# Interface edits in a minibinder against a 4'-phosphopantetheinyl transferase

A tryptophan stands out among the strand residues at this site on the 4'-phosphopantetheinyl transferase from Thermomonospora. The starting design, a 77-residue helical minibinder, is modelled lying across these strands. All structures and outcomes here come from computation, and no affinity is measured.

Target sequence: MSAADGARFTDSGGVDLADALRLGRAAERTGPAVLARALTERELCECRLAGDRFITEAAIRFSIKESVVKALGGLPPGGRLRDIEVGPAAGDALHRRVRLHGPVRERAAARSGEELRAGAAEWAPGLVLGWAIGTTGRS

Starting binder sequence: MSERDRRLIERVKREAVRILQRFFRGDDRRARALERLMRGEEPDEEDVEEVSRELGQSPEELARRFRRFMRAIAEAL

Predicted starting complex, target first:
């Protein structure tokens, strides 16, 4: 099948499961640099503000970033997970704003008429399920 | 909301179920319980008790979390 099977851009959805406990253990073993590669400085600051929920906030952002990658059919050349910036909780902890940068922003803009929505929930202690949907709705 | 967006939301919901089922890999009881909960049906109590034991949550709490999660996806619009 052709790269046009990447018409999954018009399918525009993604879901991802992140394991906050496993992420926390990995950060303890190898240091926090693994988190910094995927998170913007603003995101790192926001995770630090979460205190004892630092790793959970990071897992939320990882699950959303991966869901966005799936919704867009992969990362474009030169794209980074940091190019998918996830905001803090805003009243409704299940929805999160997403801001796109660099090549990822450009790929999303080429999808014309879609608006990206995202969120995540802790399904069970330490297990985060994130989602992203590129909708064409007007309301 | 467009019919395209409705189909997308339903596909995302189904993918979420598939991911959870894969997470519990090889355990048909858990997969059955989650599938029934997704459909709003009552799963077999033995299946739900097994899932509850592993996740440390009551069957009712799991059902509430699942419904809340699916509602949030639907309300993305």
């Amino acid at each position: 099948m052709s790269a046009a099977d990447g018409a999954r851009f018009t399918d525009s959805g993604g879901v991802d499961l992140a394991d906050a406990l496993r992420l926390g253990r990995a950060a303890e073993r190898t240091g926090p640099a693994v988190l910094a590669r995927a998170l913007t400085e603003r995101e790192l600051c926001e995770c630090r503000l979460a205190g004892d929920r630092f790793i959970t906030e990071a897992a939320i952002r990882f699950s959303i970033k991966e869901s966005v990658v799936k919704a867009l059919g992969g990362l474009p050349p030169g794209g980074r997970l940091r190019d998918i910036e996830v905001g803090p909780a805003a009243g409704d902890a299940l929805h999160r704003r997403v801001r796109l940068h660099g090549p990822v922003r450009e790929r999303a803009a080429a999808r014309s008429g879609e608006e990206l929505r995202a969120g995540a929930a802790e399904w069970a202690p330490g297990l985060v399920l994130g989602w992203a949907i590129g909708t064409t709705g007007r309301s | 909301m467009s019919e395209r967006d409705r189909r997308l939301i339903e596909r995302v919901k189904r993918e979420a179920v598939r991911i959870l089922q894969r997470f519990f890999r090889g355990d048909d009881r858990r997969a059955r319980a989650l599938e029934r909960l997704m459909r709003g049906e009552e799963p077999d109590e033995e299946d739900v008790e097994e899932v509850s034991r592993e996740l440390g949550q009551s069957p009712e709490e799991l059902a509430r979390r699942f419904r809340r999660f699916m509602r949030a996806i639907a309300e993305a619009l």

Each trial edits the baseline, the best design so far, and is compared with it. Edited residues always belong to the binder.

## The start of helix 1

Trial 1 combines Arg4Ser and Asp5Thr. Arg4 forms a salt bridge with target Glu114 and hydrogen bonds to Ser12 and the Gly134 backbone, while Asp5 hydrogen bonds to target Thr136 and Gly137. The pair scores below the baseline and is dropped. No reliable pose emerges, possibly because serine and threonine lack the charge and reach to sustain this polar network.

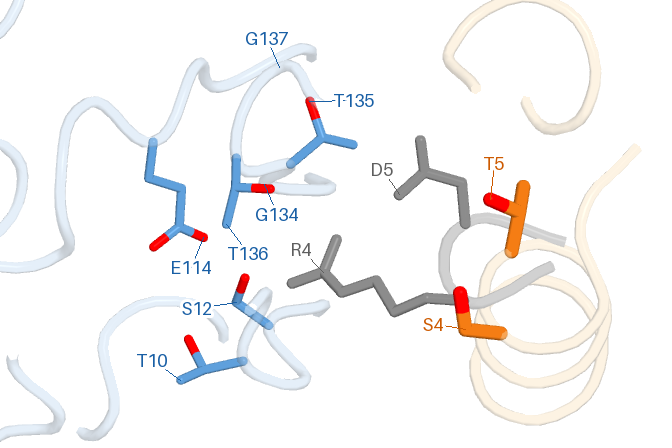
Arg4Ser and Asp5Thr near target Ser12, Glu114 and Thr136, with old side chains in gray, new ones in orange and target residues in blue. The close-ups each come from a single predicted structure, whose polar contacts are dashed; the text follows the consensus of the predictions, so the two can differ.

## Helix 4 and the preceding loop

Trial 2 makes Leu62Phe in helix 4, where the leucine only grazes target Trp123. Predicted binding is essentially unchanged, and the baseline stays. Phe62 finds no consistent partner, and binder Leu34 and Gln57 lose contact with target Trp123 and Pro125, respectively. The larger ring appears to add no useful surface.

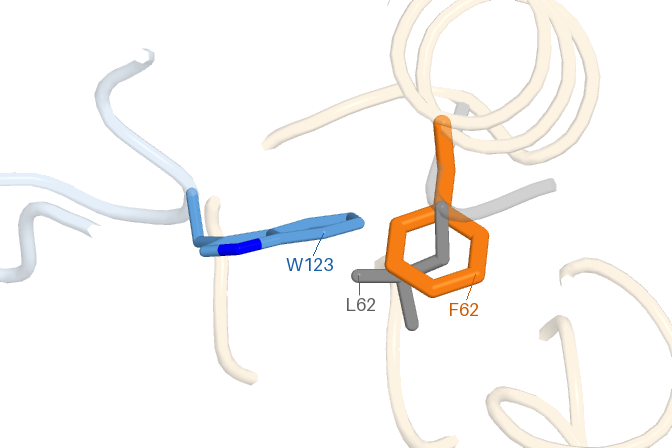
Leu62Phe beside target Trp123.

Trial 3 makes Gln57His at a loop position that rests against target Pro125. The edit is predicted to be advantageous and enters the baseline. His57 touches target Ala124 as well as Pro125, and binder Met38, Leu55 and Leu62 gain contacts with target Trp123, although Arg4 and Asp5 lose some hydrogen bonds. The flat ring may help seat this end of the binder around the tryptophan.

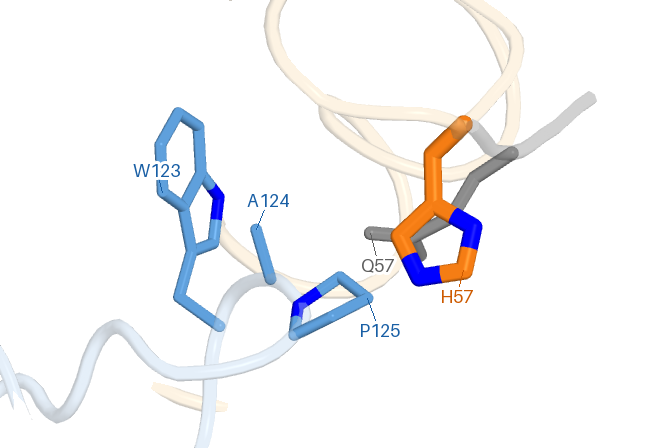
Gln57His with target Trp123, Ala124 and Pro125.

## Helix 1 along target Val15 and Leu17

Trial 4 makes Glu15Asp, at a position with no persistent target contact in the current baseline. The design scores level with the baseline and is not kept. Asp15 also stays clear of the target, so shortening the side chain while retaining its charge probably changes little.

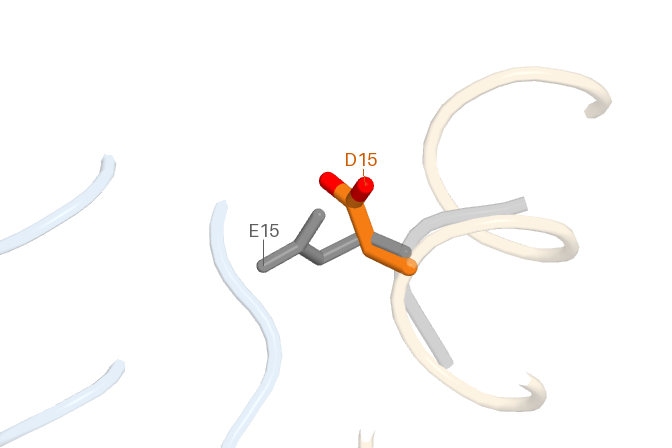
Glu15Asp, with no target residue near enough to be drawn.

Trial 5 pairs Ile19Gly with His57Thr. Ile19 lies against target Val15 and Leu17, and His57 against target Ala124 and Pro125. Predicted binding is weaker, and both edits are discarded. Gly19 only brushes target Leu17, and Thr57 scarcely reaches Pro125. Both edits remove packing surface, and glycine may also loosen the helix, so either could be responsible.

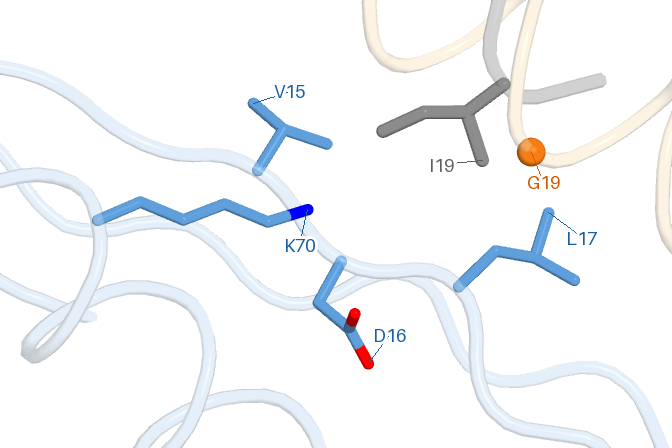
Ile19Gly near target Val15, Asp16, Leu17 and Lys70.

Trial 6 makes Val12Leu, replacing a side chain that contacts target Val15. The change is computed to be favorable and is carried forward. Leu12 retains that contact and extends over target Gly13 and Gly14, while binder Phe66 gains target Leu129. Glycines leave a strand's backbone uncovered, and the longer leucine plausibly fills the space above it.

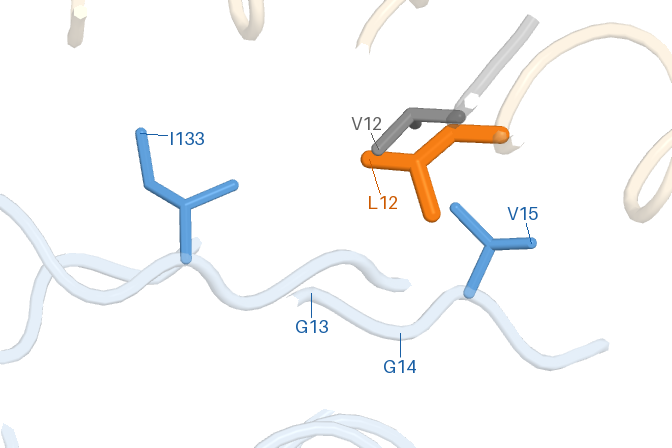
Val12Leu with target Gly13, Gly14, Val15 and Ile133.

Trial 7 makes Leu20Val, where the leucine touches target Leu17 and Trp123. The edit is predicted to be tolerated, with no clear gain, so the baseline stands. Val20 keeps only the tryptophan contact, while binder Arg11 gains a hydrogen bond to the backbone of target Asp11. A smaller hydrophobic side chain seems sufficient here.

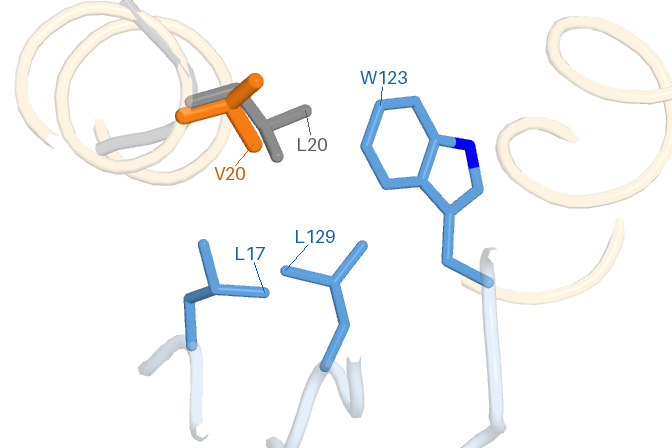
Leu20Val near target Leu17, Trp123 and Leu129.

Trial 8 combines Ala16Leu with Leu20Val. Ala16 is at the edge of contact with target Val15, and Leu20 meets target Leu17 and Trp123. This design scores above the baseline and replaces it. Leu16 now sits against target Val15, Val20 keeps Trp123, and binder Phe23 and Phe66 gain target Arg22 and Trp123, respectively. Because Leu20Val alone is neutral on the same baseline, the added hydrophobic bulk of Leu16 is the likely cause, perhaps helped by the room that valine leaves one turn away.

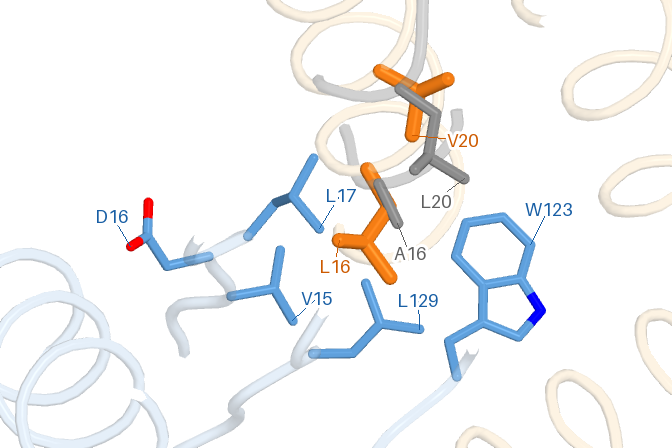
Ala16Leu and Leu20Val with target Val15, Leu17, Trp123 and Leu129.

Trial 9 introduces Glu15Tyr and Leu16Asn at positions that both contact target Val15. Predicted binding is far weaker, and neither edit is retained. The binder cannot be placed with confidence, so its new contacts are unknown. A polar asparagine facing a hydrophobic patch is a plausible cause, but an effect of the tyrosine cannot be excluded.

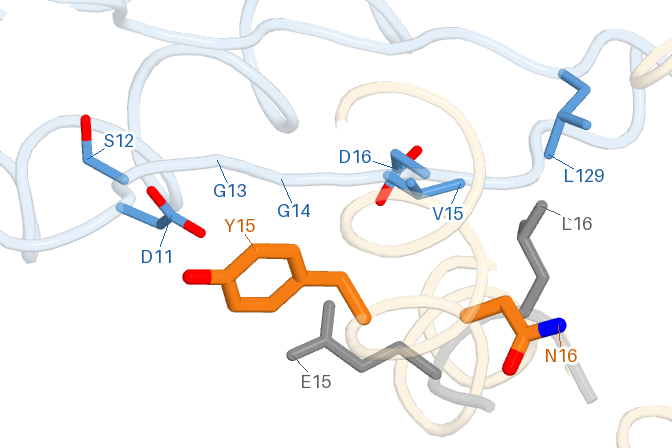
Glu15Tyr and Leu16Asn with target Asp11 through Asp16 and Leu129.

## The chain ends near target Thr10 and Trp131

Trial 10 combines Arg4Tyr and Arg68Leu. In this baseline Arg4 only skims target Thr10, Asp11 and Arg138, while Arg68 leans on target Leu94. The pair is computed to be neutral and is not adopted. Tyr4 settles against target Phe9 and Thr10, whereas Leu68 makes only marginal contact with Leu94. A gain and a loss may cancel, or both positions may matter little.

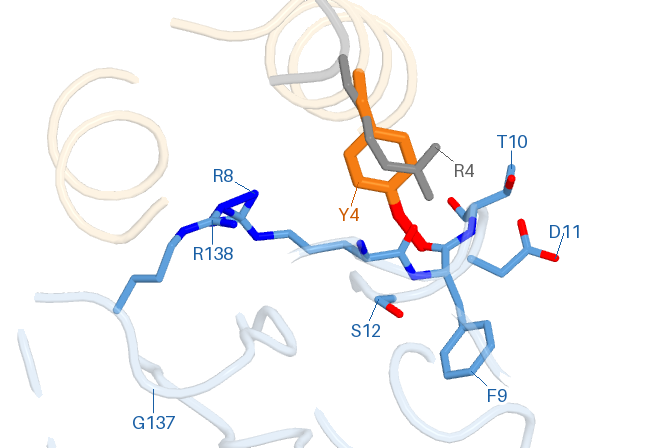
Arg4Tyr near target Phe9, Thr10, Asp11 and Arg138.

Trial 11 makes Leu8Ile and Ile73Val. Leu8 lightly contacts target Asp11, Gly13 and Ile133, and Ile73 rests on target Trp131. Predicted binding holds steady, leaving the baseline in place. Ile8 remains peripheral, Val73 touches target Trp131 and Ile133, and binder Ala76 loses its backbone hydrogen bond to target Arg117. These conservative edits probably preserve enough hydrophobic cover.

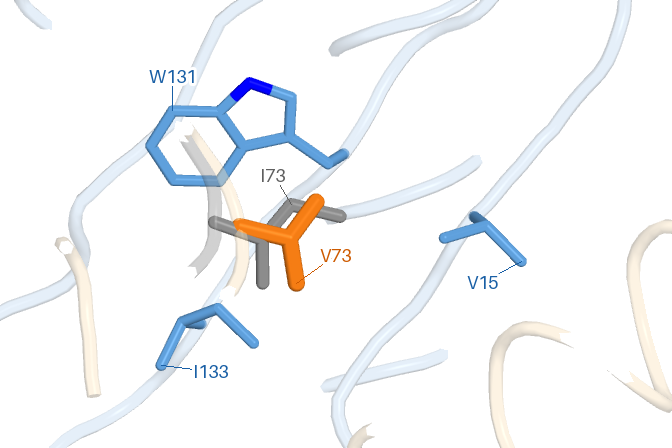
Ile73Val with target Val15, Trp131 and Ile133.

## The surroundings of target Trp123 and the interface rim

Trial 12 pairs His57Val with Arg65Trp. His57 contacts target Ala124, while Arg65 lies along target Trp123 and hydrogen bonds to the Glu122 backbone. The combination is predicted to be severely damaging and is dropped. Val57 still meets Ala124, and Trp65 touches Glu122 and Trp123 but lacks the hydrogen bond. Farther away, binder Leu16 loses target Val15. Losing arginine's polar anchor may shift the binder, although the missing ring at position 57 could also contribute.

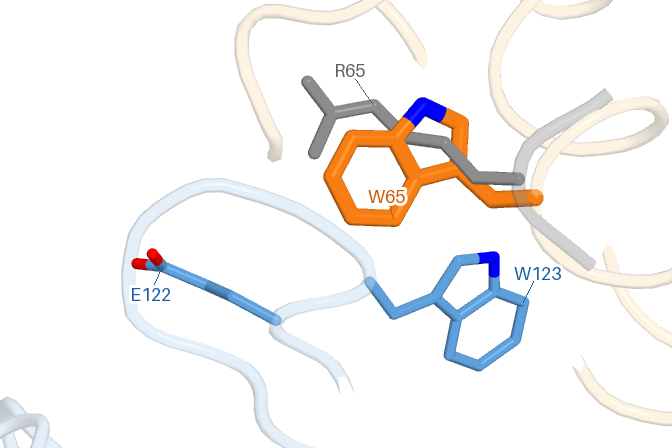
Arg65Trp beside target Glu122 and Trp123.

Trial 13 combines Glu15Asp with Leu37Ile. Glu15 touches target Val15, and Leu37 in helix 2 has no regular target partner. Predicted binding is stronger, and both edits join the baseline. Asp15 largely withdraws from Val15 and Ile37 stays off the interface, but binder Phe69 gains target Val15 and Ala121. The edited residues' own contacts do not explain the gain, which may reflect a small adjustment of the helices. Glu15Asp alone is neutral in trial 4, but that baseline differs, so neither edit can be credited separately.

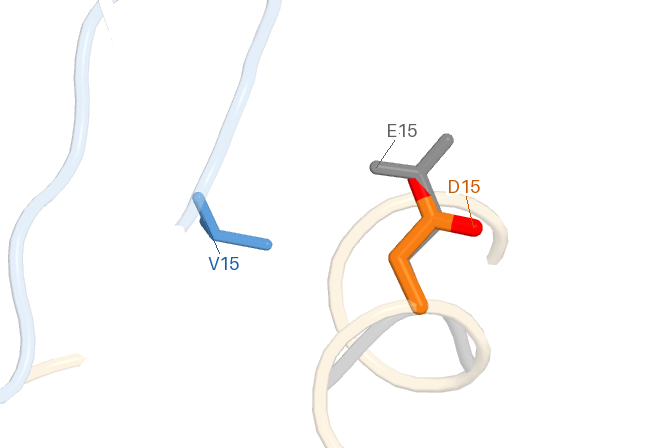
Glu15Asp beside target Val15.

Trial 14 makes His57Tyr, where the histidine rests on target Ala124. The variant scores about the same as the baseline, and histidine stays. Tyr57 reaches target Pro125 as well as Ala124, while binder Val20 loses target Trp123. Either flat ring seems to suit this loop position.

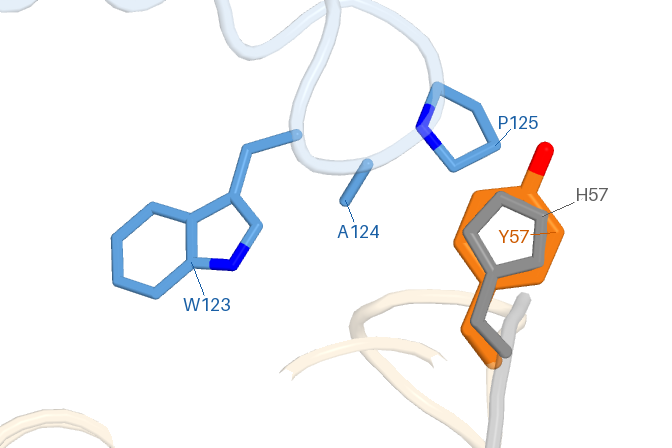
His57Tyr with target Trp123, Ala124 and Pro125.

## The C-terminus and the face of helix 4

Trial 15 makes Leu77Met at the binder's terminal residue, which contacts target Ile133. The edit is predicted to be tolerated without benefit and is not carried forward. Met77 keeps the same partner, though binder Phe24 loses target Leu127. Methionine probably supplies much the same nonpolar surface as leucine.

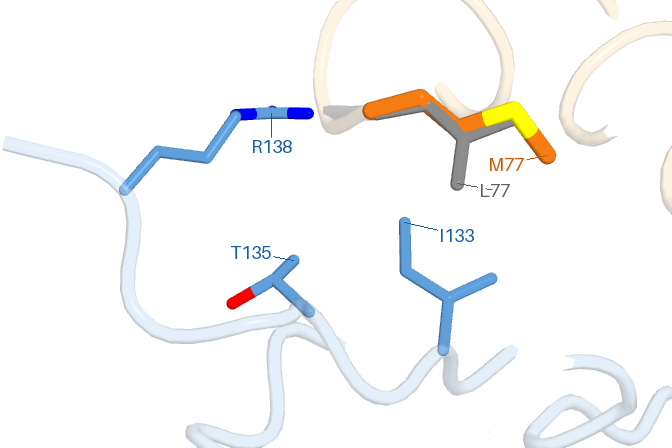
Leu77Met near target Ile133, Thr135 and Arg138.

Trial 16 makes Phe66Ile, replacing a ring that spans target Trp123 and Leu129. The result is computed to be strongly unfavorable, so phenylalanine remains. Ile66 touches Trp123 but no longer Leu129, and binder Phe24, Phe69 and Ala76 lose target Leu127, Ala121 and Ile133, respectively. The shorter, branched side chain likely leaves a gap that loosens packing across the strands.

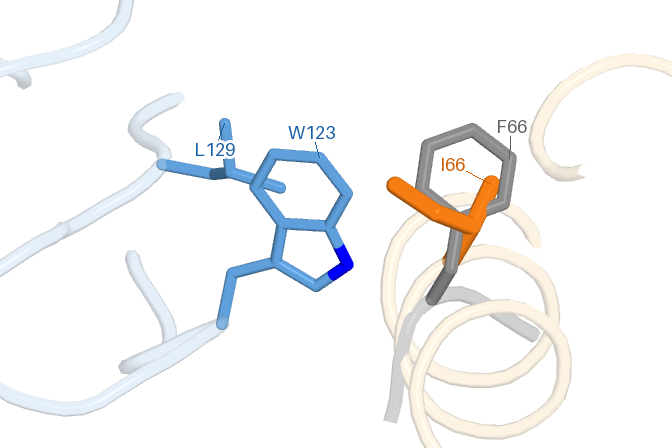
Phe66Ile with target Trp123 and Leu129.

Trial 17 makes Leu62Val. Leu62 now lies against target Trp123 and forms a backbone hydrogen bond with it. The design scores far below the baseline and is discarded. Val62 retains both interactions, so its direct contacts do not account for the drop. However, binder Phe24, Phe66 and Phe69 lose target Leu127, Leu129 and Ala121, respectively. Since phenylalanine is tolerated here in the starting design, valine's smaller size or its β-branching, which suits helices poorly, may disturb the neighboring rings.

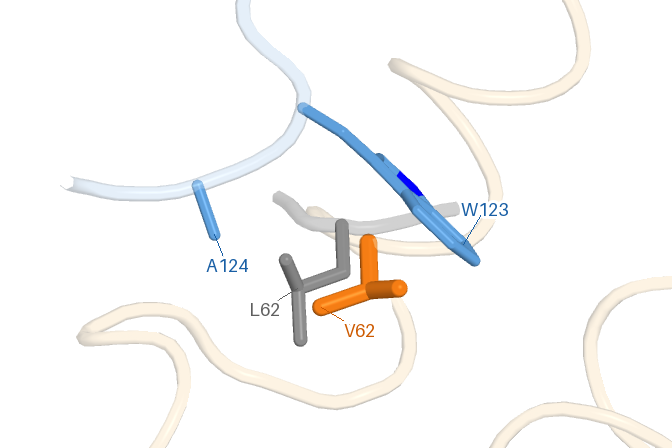
Leu62Val beside target Trp123 and Ala124.

## The whole interface

The best design is that of trial 13, which carries Val12Leu, Glu15Asp, Ala16Leu, Leu20Val, Leu37Ile and Gln57His. It scores far above the starting design, and its interface is predicted with confidence.

Final binder sequence: MSERDRRLIERLKRDLVRIVQRFFRGDDRRARALERIMRGEEPDEEDVEEVSRELGHSPEELARRFRRFMRAIAEAL

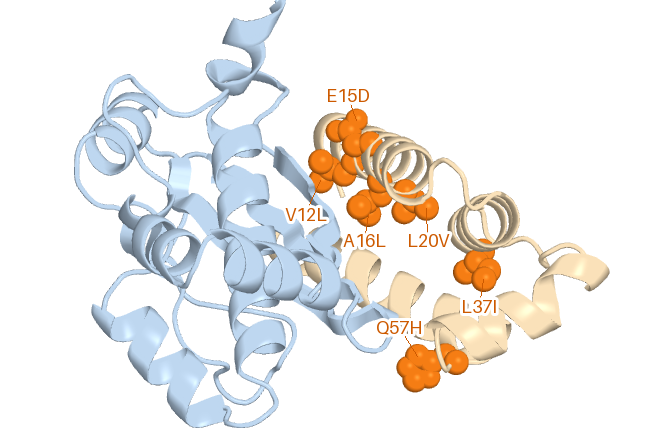
The final complex, with the target in pale blue, the binder in pale orange and side chains that differ from the start as orange spheres.

The predictions favor a continuous hydrophobic face across the target's strands. On binder helix 1, leucines at positions 12 and 16 cover target Gly13 through Val15, while Ile19 and Phe23 extend the packing to target Leu17. Target Trp123 is surrounded by binder Val20, Leu34, Met38, Leu62, Arg65 and Phe66. Beside it, target Ala124 is suited by a flat ring, histidine or tyrosine, at binder position 57.

On helix 4, the favored design uses aromatic Phe66 and Phe69 to cover target Leu129, and Arg65 to combine packing with a hydrogen bond to the target backbone. Binder positions 20, 73 and 77 accept the similar nonpolar side chains tried.

The predictions most clearly disfavor smaller, β-branched residues at binder positions 62 and 66. They also disfavor Arg4Ser with Asp5Thr in the starting design, Ile19Gly with His57Thr, Glu15Tyr with Leu16Asn, and His57Val with Arg65Trp, although each of these warnings applies to the pair as a whole.